User: The target is an HD domain-containing protein from Actinomycetes.

Target sequence: MTRVAAQAARYARTVDPRRRDALIAAAWLHDIGYVPALRDTGFHPVDGARYLRARGWPEEVCALVAHHSGARYIAAERGIDEALSDFTFVEDEVTDAVTLADQTSSPTGHTVMDVEDRMRDMLDRHGPDSPHHRAHPKRASYFRAVRDRVGRRLDADDAGAPNPV

Starting nanobody, numbered sequentially: EVQLVESGGGQVETGGSLRLSCQASGSTFDEILHAWFRQRPGKEREFVATIFDHTGFITYGSSVKGRFTISRDNAKSTVYLQMNSLKPEDTAVYYCYALHLLPDSWGQGTQVTVSS

Structure prediction before any mutation:
Amino acid sequence: MTRVAAQAARYARTVDPRRRDALIAAAWLHDIGYVPALRDTGFHPVDGARYLRARGWPEEVCALVAHHSGARYIAAERGIDEALSDFTFVEDEVTDAVTLADQTSSPTGHTVMDVEDRMRDMLDRHGPDSPHHRAHPKRASYFRAVRDRVGRRLDADDAGAPNPV
Amino acid sequence: EVQLVESGGGQVETGGSLRLSCQASGSTFDEILHAWFRQRPGKEREFVATIFDHTGFITYGSSVKGRFTISRDNAKSTVYLQMNSLKPEDTAVYYCYALHLLPDSWGQGTQVTVSS
Repeated sequence: MTRVAAQAARYARTVDPRRRDALIAAAWLHDIGYVPALRDTGFHPVDGARYLRARGWPEEVCALVAHHSGARYIAAERGIDEALSDFTFVEDEVTDAVTLADQTSSPTGHTVMDVEDRMRDMLDRHGPDSPHHRAHPKRASYFRAVRDRVGRRLDADDAGAPNPV
Repeated sequence: EVQLVESGGGQVETGGSLRLSCQASGSTFDEILHAWFRQRPGKEREFVATIFDHTGFITYGSSVKGRFTISRDNAKSTVYLQMNSLKPEDTAVYYCYALHLLPDSWGQGTQVTVSS
């Protein structure tokens, strides 16, 4: 469970300091909707976000959980866009960081994977008629764009902040 | 099950300080996170601060960042909220919260009143 949070901490320097707390909270909480007691729609990004909102968590955290890892592409294929639309989507540095943290962590949370390997593993785990397979062309394009954006932000930060190690 | 008991609330003047305590009982004090929430008069409950139990990572709500500090003492099974530079808008019932794998746990709340 901590690998996604560790990856998010790694990407935190690509995010406005005022938003880093939301990033880390979302990384810890992104999959809470898989817990059976929280099941509502059966779509964990929405179920988790609804639970957190009902408890008074900041809306930014709820929205990051709802939209993590290109959830909107899966929702479109499952026909549940309306449920997800209750949470505002903003494509920015924080959503990028949460998404890449998730997409560079193995499904079990034990290892780091590059985005291409992680997508391949996801396709192997889901059947060819699954919403994940149907969403893959658009979702993969999105993940690659996220990787490129976060990578450029990391490079820019490295150039401005010498590392004496 | 897990019971959370808040204490340390009371009345204080603007600019003053209070320290809230939350003592946990009925479990190992080894949750995913502990947090403070508050409910201001006529408002919905809102997030104040959290501490993630295993890493000690901390986040704050924007309206309290820089003024409030969350901490924990494992030996006493206690989470604290140090509230400095208090303002009238901090007047609320403050709730302790613990997220285990589920269900989550809430304290009964402690009133904080900040006079003008």

Reply: All structures and binding changes here are predictions, not measurements.

User: Tell me whether the variant with p.Thr55Gly, p.Phe57Ile and p.Leu99Ile gains or loses affinity for the target.

Reply: It loses predicted affinity. In the starting design, CDR2 residues Thr55 and Phe57 rest against target Trp28 and Ile24, and CDR3's Leu99 meets target Ile32. The variant cannot be placed reliably, so its new contacts are unknown.

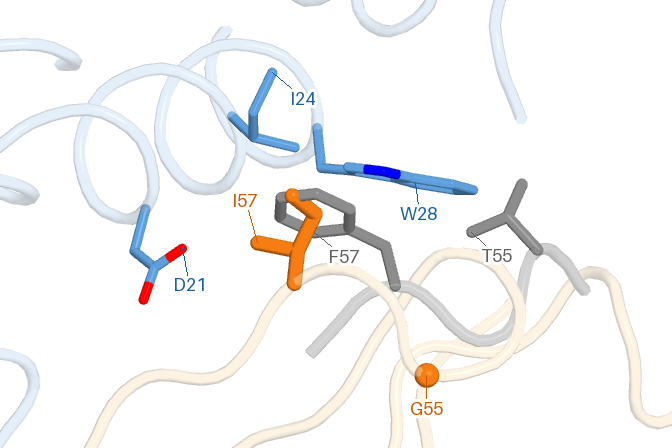
Binder p.Phe57Ile and p.Thr55Gly near target Asp21, Ile24 and Trp28, with old side chains gray, new ones orange and target residues blue. These views use one predicted model apiece and draw its polar contacts as dashes; the text goes by what most predictions agree on, which may be fewer bonds.

User: Could p.Leu99Met with p.Asp104Trp cost the binder some of its grip?

Reply: Yes, the modelled grip loosens, with no dependable pose. CDR3's Asp104 hydrogen-bonds to target Tyr51 and forms a salt bridge with target Arg55. Tryptophan cannot keep that charge pairing, a plausible cost, though methionine's fit against target Ile32 may also matter.

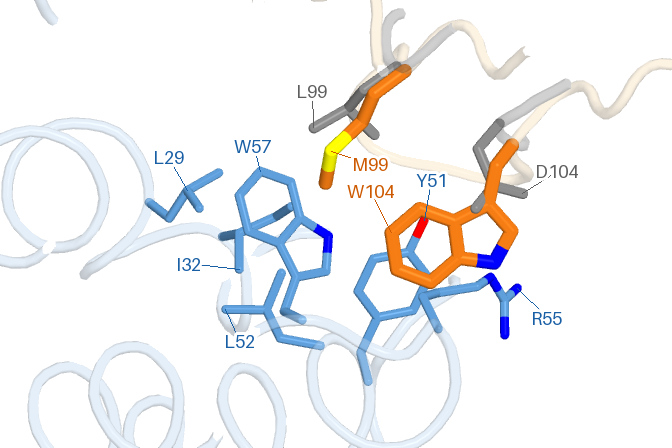
Binder p.Leu99Met and p.Asp104Trp, overlaid on the earlier pose, near target Ile32, Tyr51 and Arg55.

User: Does the variant with p.Phe52Ile and p.Phe57Trp represent an improvement in binding?

Reply: No, a predicted regression. These CDR2 phenylalanines touch target Trp28 and Ile24 respectively. Losing one ring and enlarging the other may spoil the fit against this helical surface, but the new arrangement is uncertain.

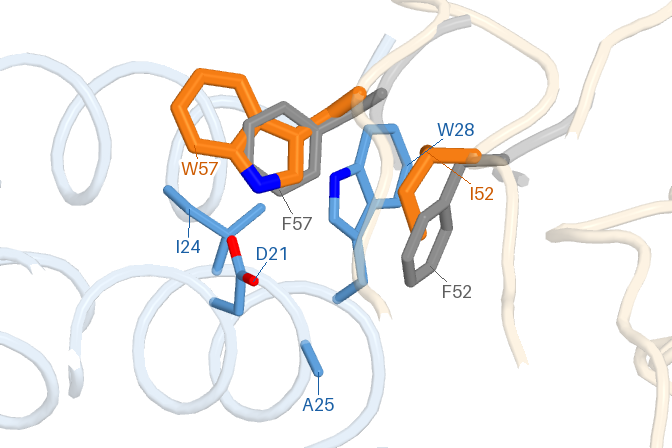
Binder p.Phe57Trp and p.Phe52Ile near target Ile24 and Trp28.

User: Does affinity rise or fall with p.Thr50Ser, p.Phe57Ile, p.Thr59Ile and p.Asp104Glu?

Reply: Computed affinity falls, and the docking is unresolved. In CDR2, Thr50 loses a methyl beside target Trp57, Phe57 loses its ring, and Thr59 loses a hydroxyl beside target Asp21. Binder Glu104 keeps its charge, but may be too long for target Tyr51 and Arg55.

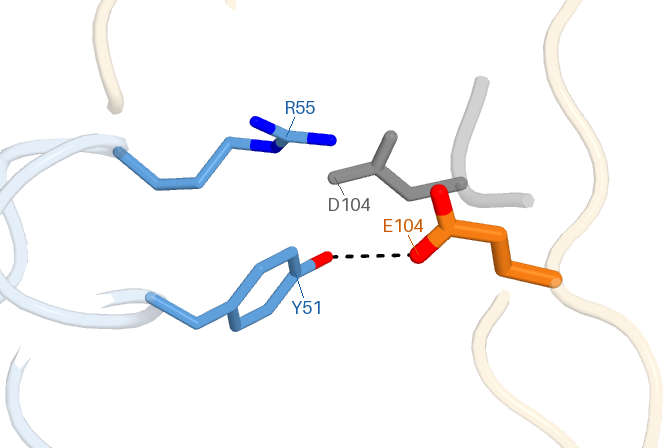
Binder p.Asp104Glu near target Tyr51 and Arg55.

User: Could p.Phe57Thr, p.Ile58Val and p.Leu99Ile weaken the hold?

Reply: Yes, it is expected to weaken. CDR2's Ile58 has no consistent contact, while the other two mutations reshape side chains touching target Ile24 and Ile32. Without a trustworthy pose, no single mutation can be blamed.

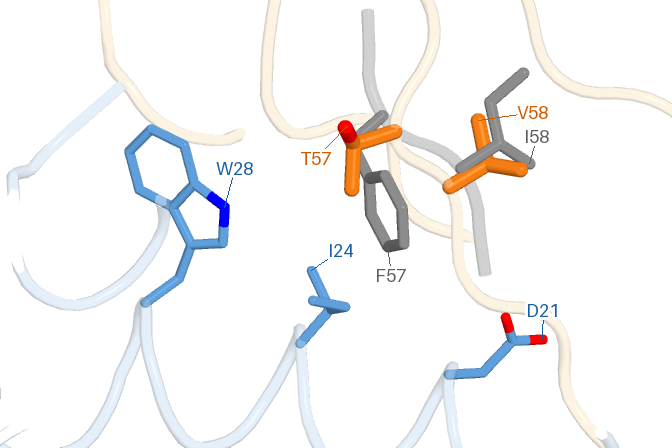
Binder p.Phe57Thr and p.Ile58Val near target Asp21, Ile24 and Trp28.

User: Is the variant with p.Phe57Ile, p.Thr59Lys and p.Leu102Ile an improvement?

Reply: No, predicted binding is worse, so the starting design remains the current lead. Binder Lys59 could in principle pair with target Asp21, but no clear pose emerges. The other mutations may disturb binder Phe57's contact with target Ile24 and CDR3 Leu102's with target Leu38.

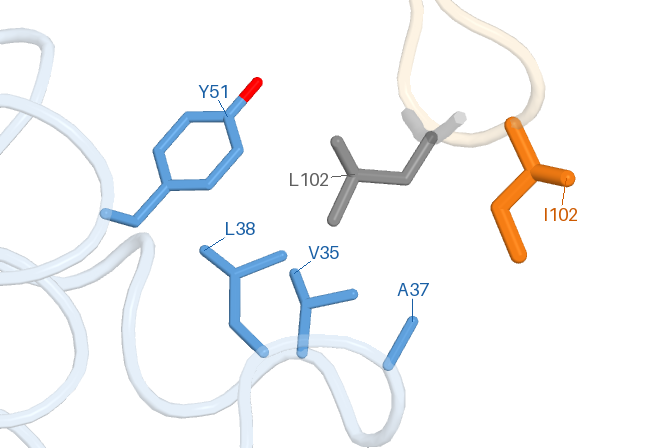
Binder p.Leu102Ile, overlaid on the earlier pose, near target Val35, Ala37, Leu38 and Tyr51.

User: Tell me whether p.Ile32Phe with p.Ile58Val gains or loses affinity.

Reply: It gains predicted affinity and becomes the current lead. Neither binder isoleucine makes steady contact, whereas Phe32 in CDR1 reaches target Trp28 and Val58 grazes target Asp21. Binder Thr55 leaves that tryptophan, but Phe52 adds target Ala25, and binder Tyr60 gains a backbone hydrogen bond to target Asp21. An extra ring against the broad indole plausibly helps, although neither mutation appears alone.

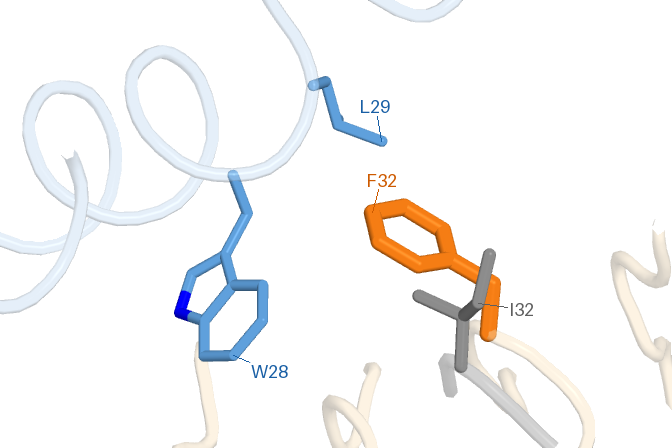
Binder p.Ile32Phe near target Trp28 and Leu29.

User: Could p.Thr50Leu, p.Phe52Tyr and p.Leu99Ala loosen the grip?

Reply: Yes, the computed grip loosens sharply and the placement becomes doubtful. Binder Phe52 lies against target Ala25, Trp28 and Leu29, a nonpolar patch that may not welcome a hydroxyl. Leucine could crowd target Trp57, and alanine probably falls short of target Ile32 and Tyr51.

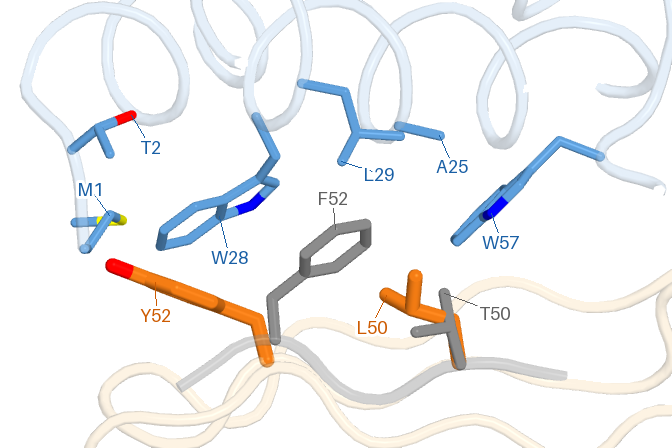
Binder p.Phe52Tyr and p.Thr50Leu, overlaid on the earlier pose, near target Ala25, Trp28, Leu29 and Trp57.

User: Do p.Asp53Ile, p.His54Ala, p.Thr55Arg and p.Phe57Thr together improve binding?

Reply: Yes, a large predicted improvement, making this the current lead. CDR2 regroups around target Trp28. Binder Asp53 touches it but Ile53 does not, while Ala54 makes a contact that His54 lacks. Binder position 55 shifts from target Met1 to the tryptophan, and Thr57 keeps Phe57's contact with it. Elsewhere, binder Phe37 picks up target Arg55, and binder Leu99 slips from target Tyr51.

Trading a carboxylate beside the indole for an arginine may be favorable, since aromatic faces attract positive charge, but the credit belongs to the set. Notably, p.Phe57Thr also appears in an earlier losing variant, so context seems to matter.

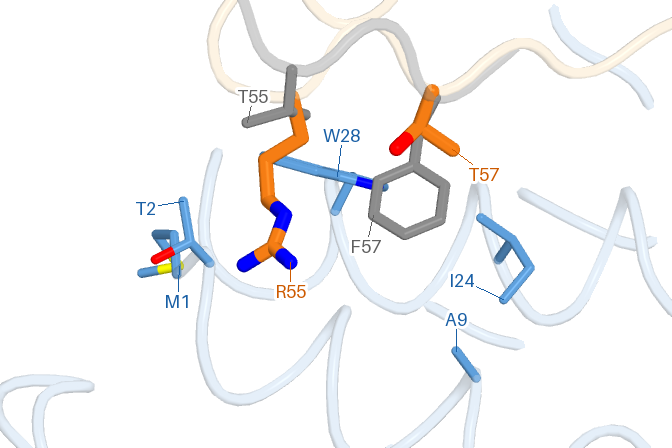
Binder p.Thr55Arg and p.Phe57Thr near target Met1, Thr2, Ile24 and Trp28.

User: Is affinity gained or lost with p.Arg55Val, p.Thr57Leu and p.Thr59Leu?

Reply: Much is lost in the prediction. Binder Val55 still meets target Trp28 and adds Met1, but binder Leu57 swaps the tryptophan for target Ile24, and Leu59 keeps only target Asp21. Binder Ala54 also leaves the tryptophan. Hydrogen bonds vanish from binder Tyr60 to target Asp21 and from binder Arg45 to target Arg55's backbone. The greasier loop seems to sit less well.

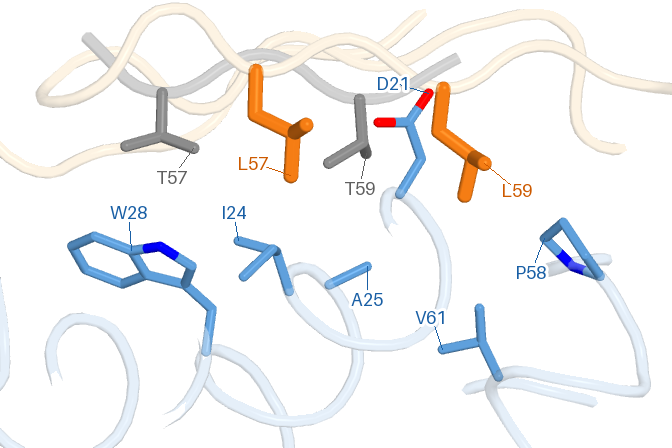
Binder p.Thr59Leu and p.Thr57Leu near target Asp21, Ile24 and Trp28.

User: Could p.Arg55Lys with p.Leu99Phe cost some grip?

Reply: Yes, a great deal of modelled grip, and no convincing pose remains. Lysine keeps the charge but lacks arginine's flat guanidinium, which may suit target Trp28. Binder Leu99 only brushes target Ile32 and Tyr51, yet a ring may be too bulky there.

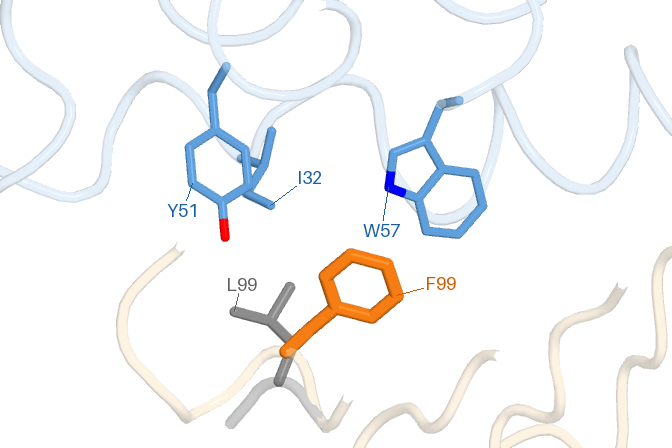
Binder p.Leu99Phe, overlaid on the earlier pose, near target Ile32, Tyr51 and Trp57.

User: Does p.Phe52Val with p.Tyr97Trp represent an improvement?

Reply: No, a steep predicted regression, with uncertain geometry. Valine probably cannot span target Ala25, Trp28 and Leu29 as binder Phe52 does. In CDR3, tryptophan removes the hydroxyl of Tyr97, which hydrogen-bonds to target Tyr51.

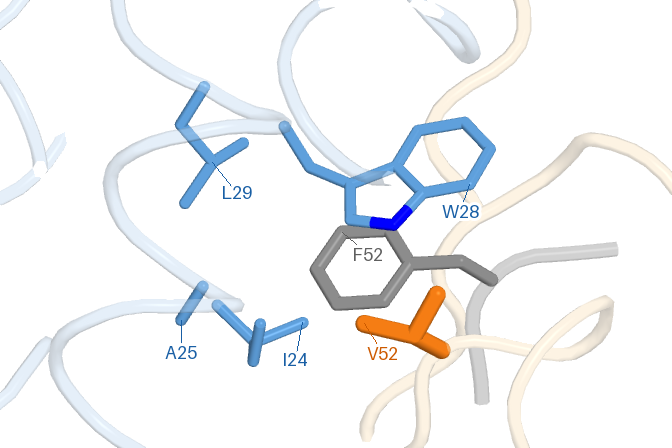
Binder p.Phe52Val near target Ala25, Trp28 and Leu29.

User: Tell me whether p.Leu99Ile with p.Leu102Glu gains or loses affinity.

Reply: It loses heavily in predicted affinity, and its position is unsettled. Binder Leu102 covers target Val35, Ala37, Leu38 and Tyr51, largely hydrophobic ground where a charge is probably costly. The mutation at binder position 99 merely moves a branch at a light contact.

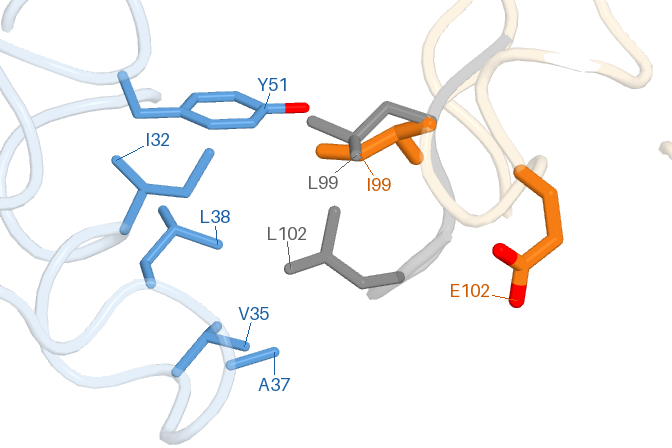
Binder p.Leu102Glu and p.Leu99Ile, overlaid on the earlier pose, near target Ile32, Val35, Ala37, Leu38 and Tyr51.

User: Could p.Phe32Tyr, p.Phe52Met and p.Arg55Met weaken the hold?

Reply: Yes, the expected hold is far weaker, with no reliable pose. All three original residues touch target Trp28, so adding a hydroxyl and replacing two flat groups with flexible chains may undo the packing around it.

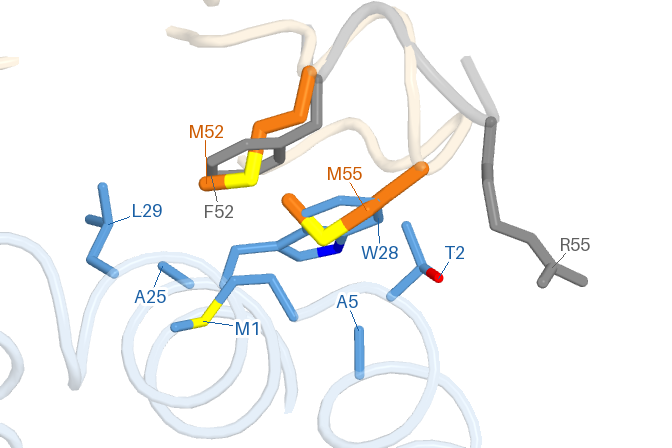
Binder p.Phe52Met and p.Arg55Met, overlaid on the earlier pose, near target Ala25, Trp28 and Leu29.

User: Is p.Thr50Glu with p.Phe52Tyr an improvement?

Reply: No, computed binding is much worse and the orientation unclear. Glutamate puts a charge where binder Thr50 meets target Trp57, and tyrosine again brings a hydroxyl to the nonpolar patch at target Leu29. Either could be responsible.

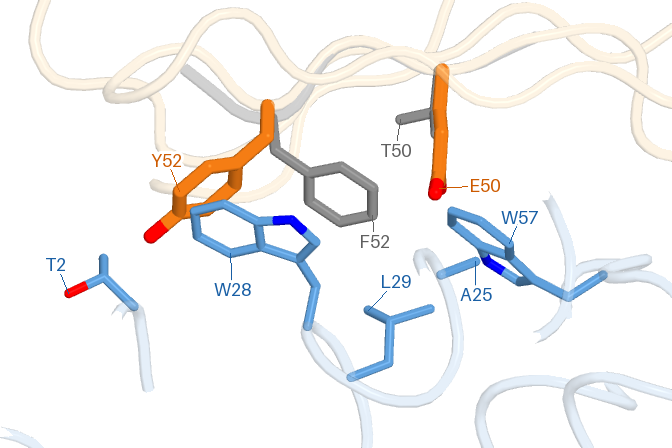
Binder p.Phe52Tyr and p.Thr50Glu, overlaid on the earlier pose, near target Trp28, Leu29 and Trp57.

User: Does affinity rise or fall with p.Glu31Ile, p.Leu99Ile and p.Leu101Glu?

Reply: Predicted affinity rises, and this becomes the current lead. Binder Ile99 sits against target Ile32 and Tyr51, which Leu99 only skims. Binder Asp104 adds packing with that tyrosine as Leu102 loses it. CDR3's Glu101 grazes target Val35, where Leu101 has no steady contact, and CDR1 position 31 stays out of contact. Snugger CDR3 packing may explain the gain, but p.Leu99Ile also occurs in losing variants, so its partners probably matter.

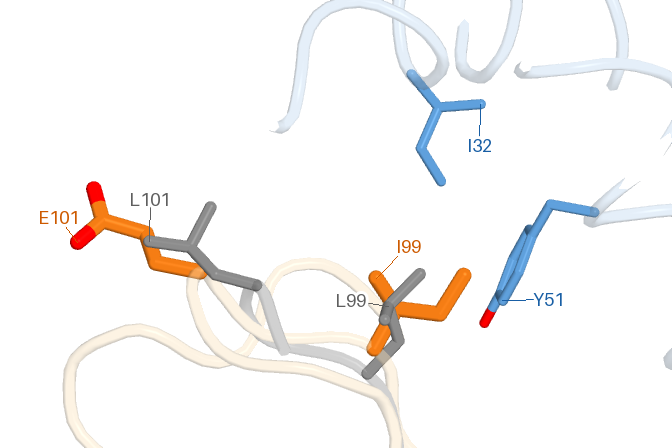
Binder p.Leu99Ile and p.Leu101Glu with target Ile32 and Tyr51.

User: Which design is best overall, and what does this target want?

Reply: That last variant, predicted to bind far better than the start, with a confidently modelled interface. It carries p.Glu31Ile, p.Ile32Phe, p.Asp53Ile, p.His54Ala, p.Thr55Arg, p.Phe57Thr, p.Ile58Val, p.Leu99Ile and p.Leu101Glu.

Final sequence: EVQLVESGGGQVETGGSLRLSCQASGSTFDIFLHAWFRQRPGKEREFVATIFIARGTVTYGSSVKGRFTISRDNAKSTVYLQMNSLKPEDTAVYYCYAIHELPDSWGQGTQVTVSS

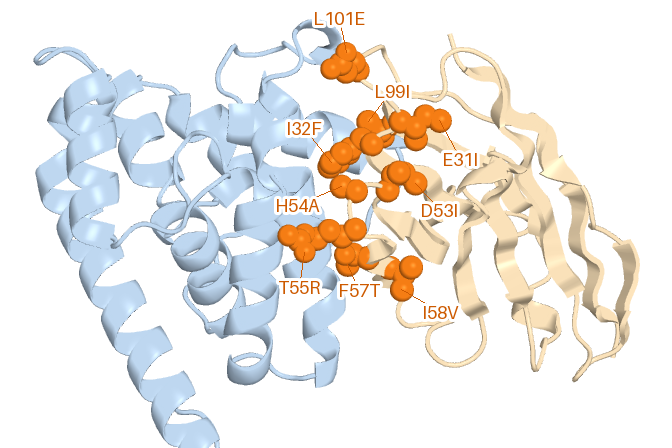
The final complex, target pale blue and binder pale orange, with side chains that differ from the start as orange spheres.

The predictions favor surrounding target Trp28 with binder rings at Phe32 and Phe52, small residues at Ala54 and Thr57, and the long, flat-tipped Arg55. Around target Trp57, they keep compact binder Thr50 and hydrophobic Leu33, Phe37 and Phe47, the last sharing a backbone hydrogen bond with target Gly56.

They also favor polar anchors: binder Tyr97 and Asp104 hydrogen-bonding to target Tyr51, binder Asp104 pairing with target Arg55, and binder Thr59, Tyr60 and Lys65 meeting target Asp21. Binder position 99 suits a branched aliphatic side chain against target Ile32.

On the binder, they suggest avoiding replacement of Phe52, bulk at 50, charge at 50 or 102, and mutations of the polar anchors. Since every variant combines mutations, these single-position preferences remain inferences.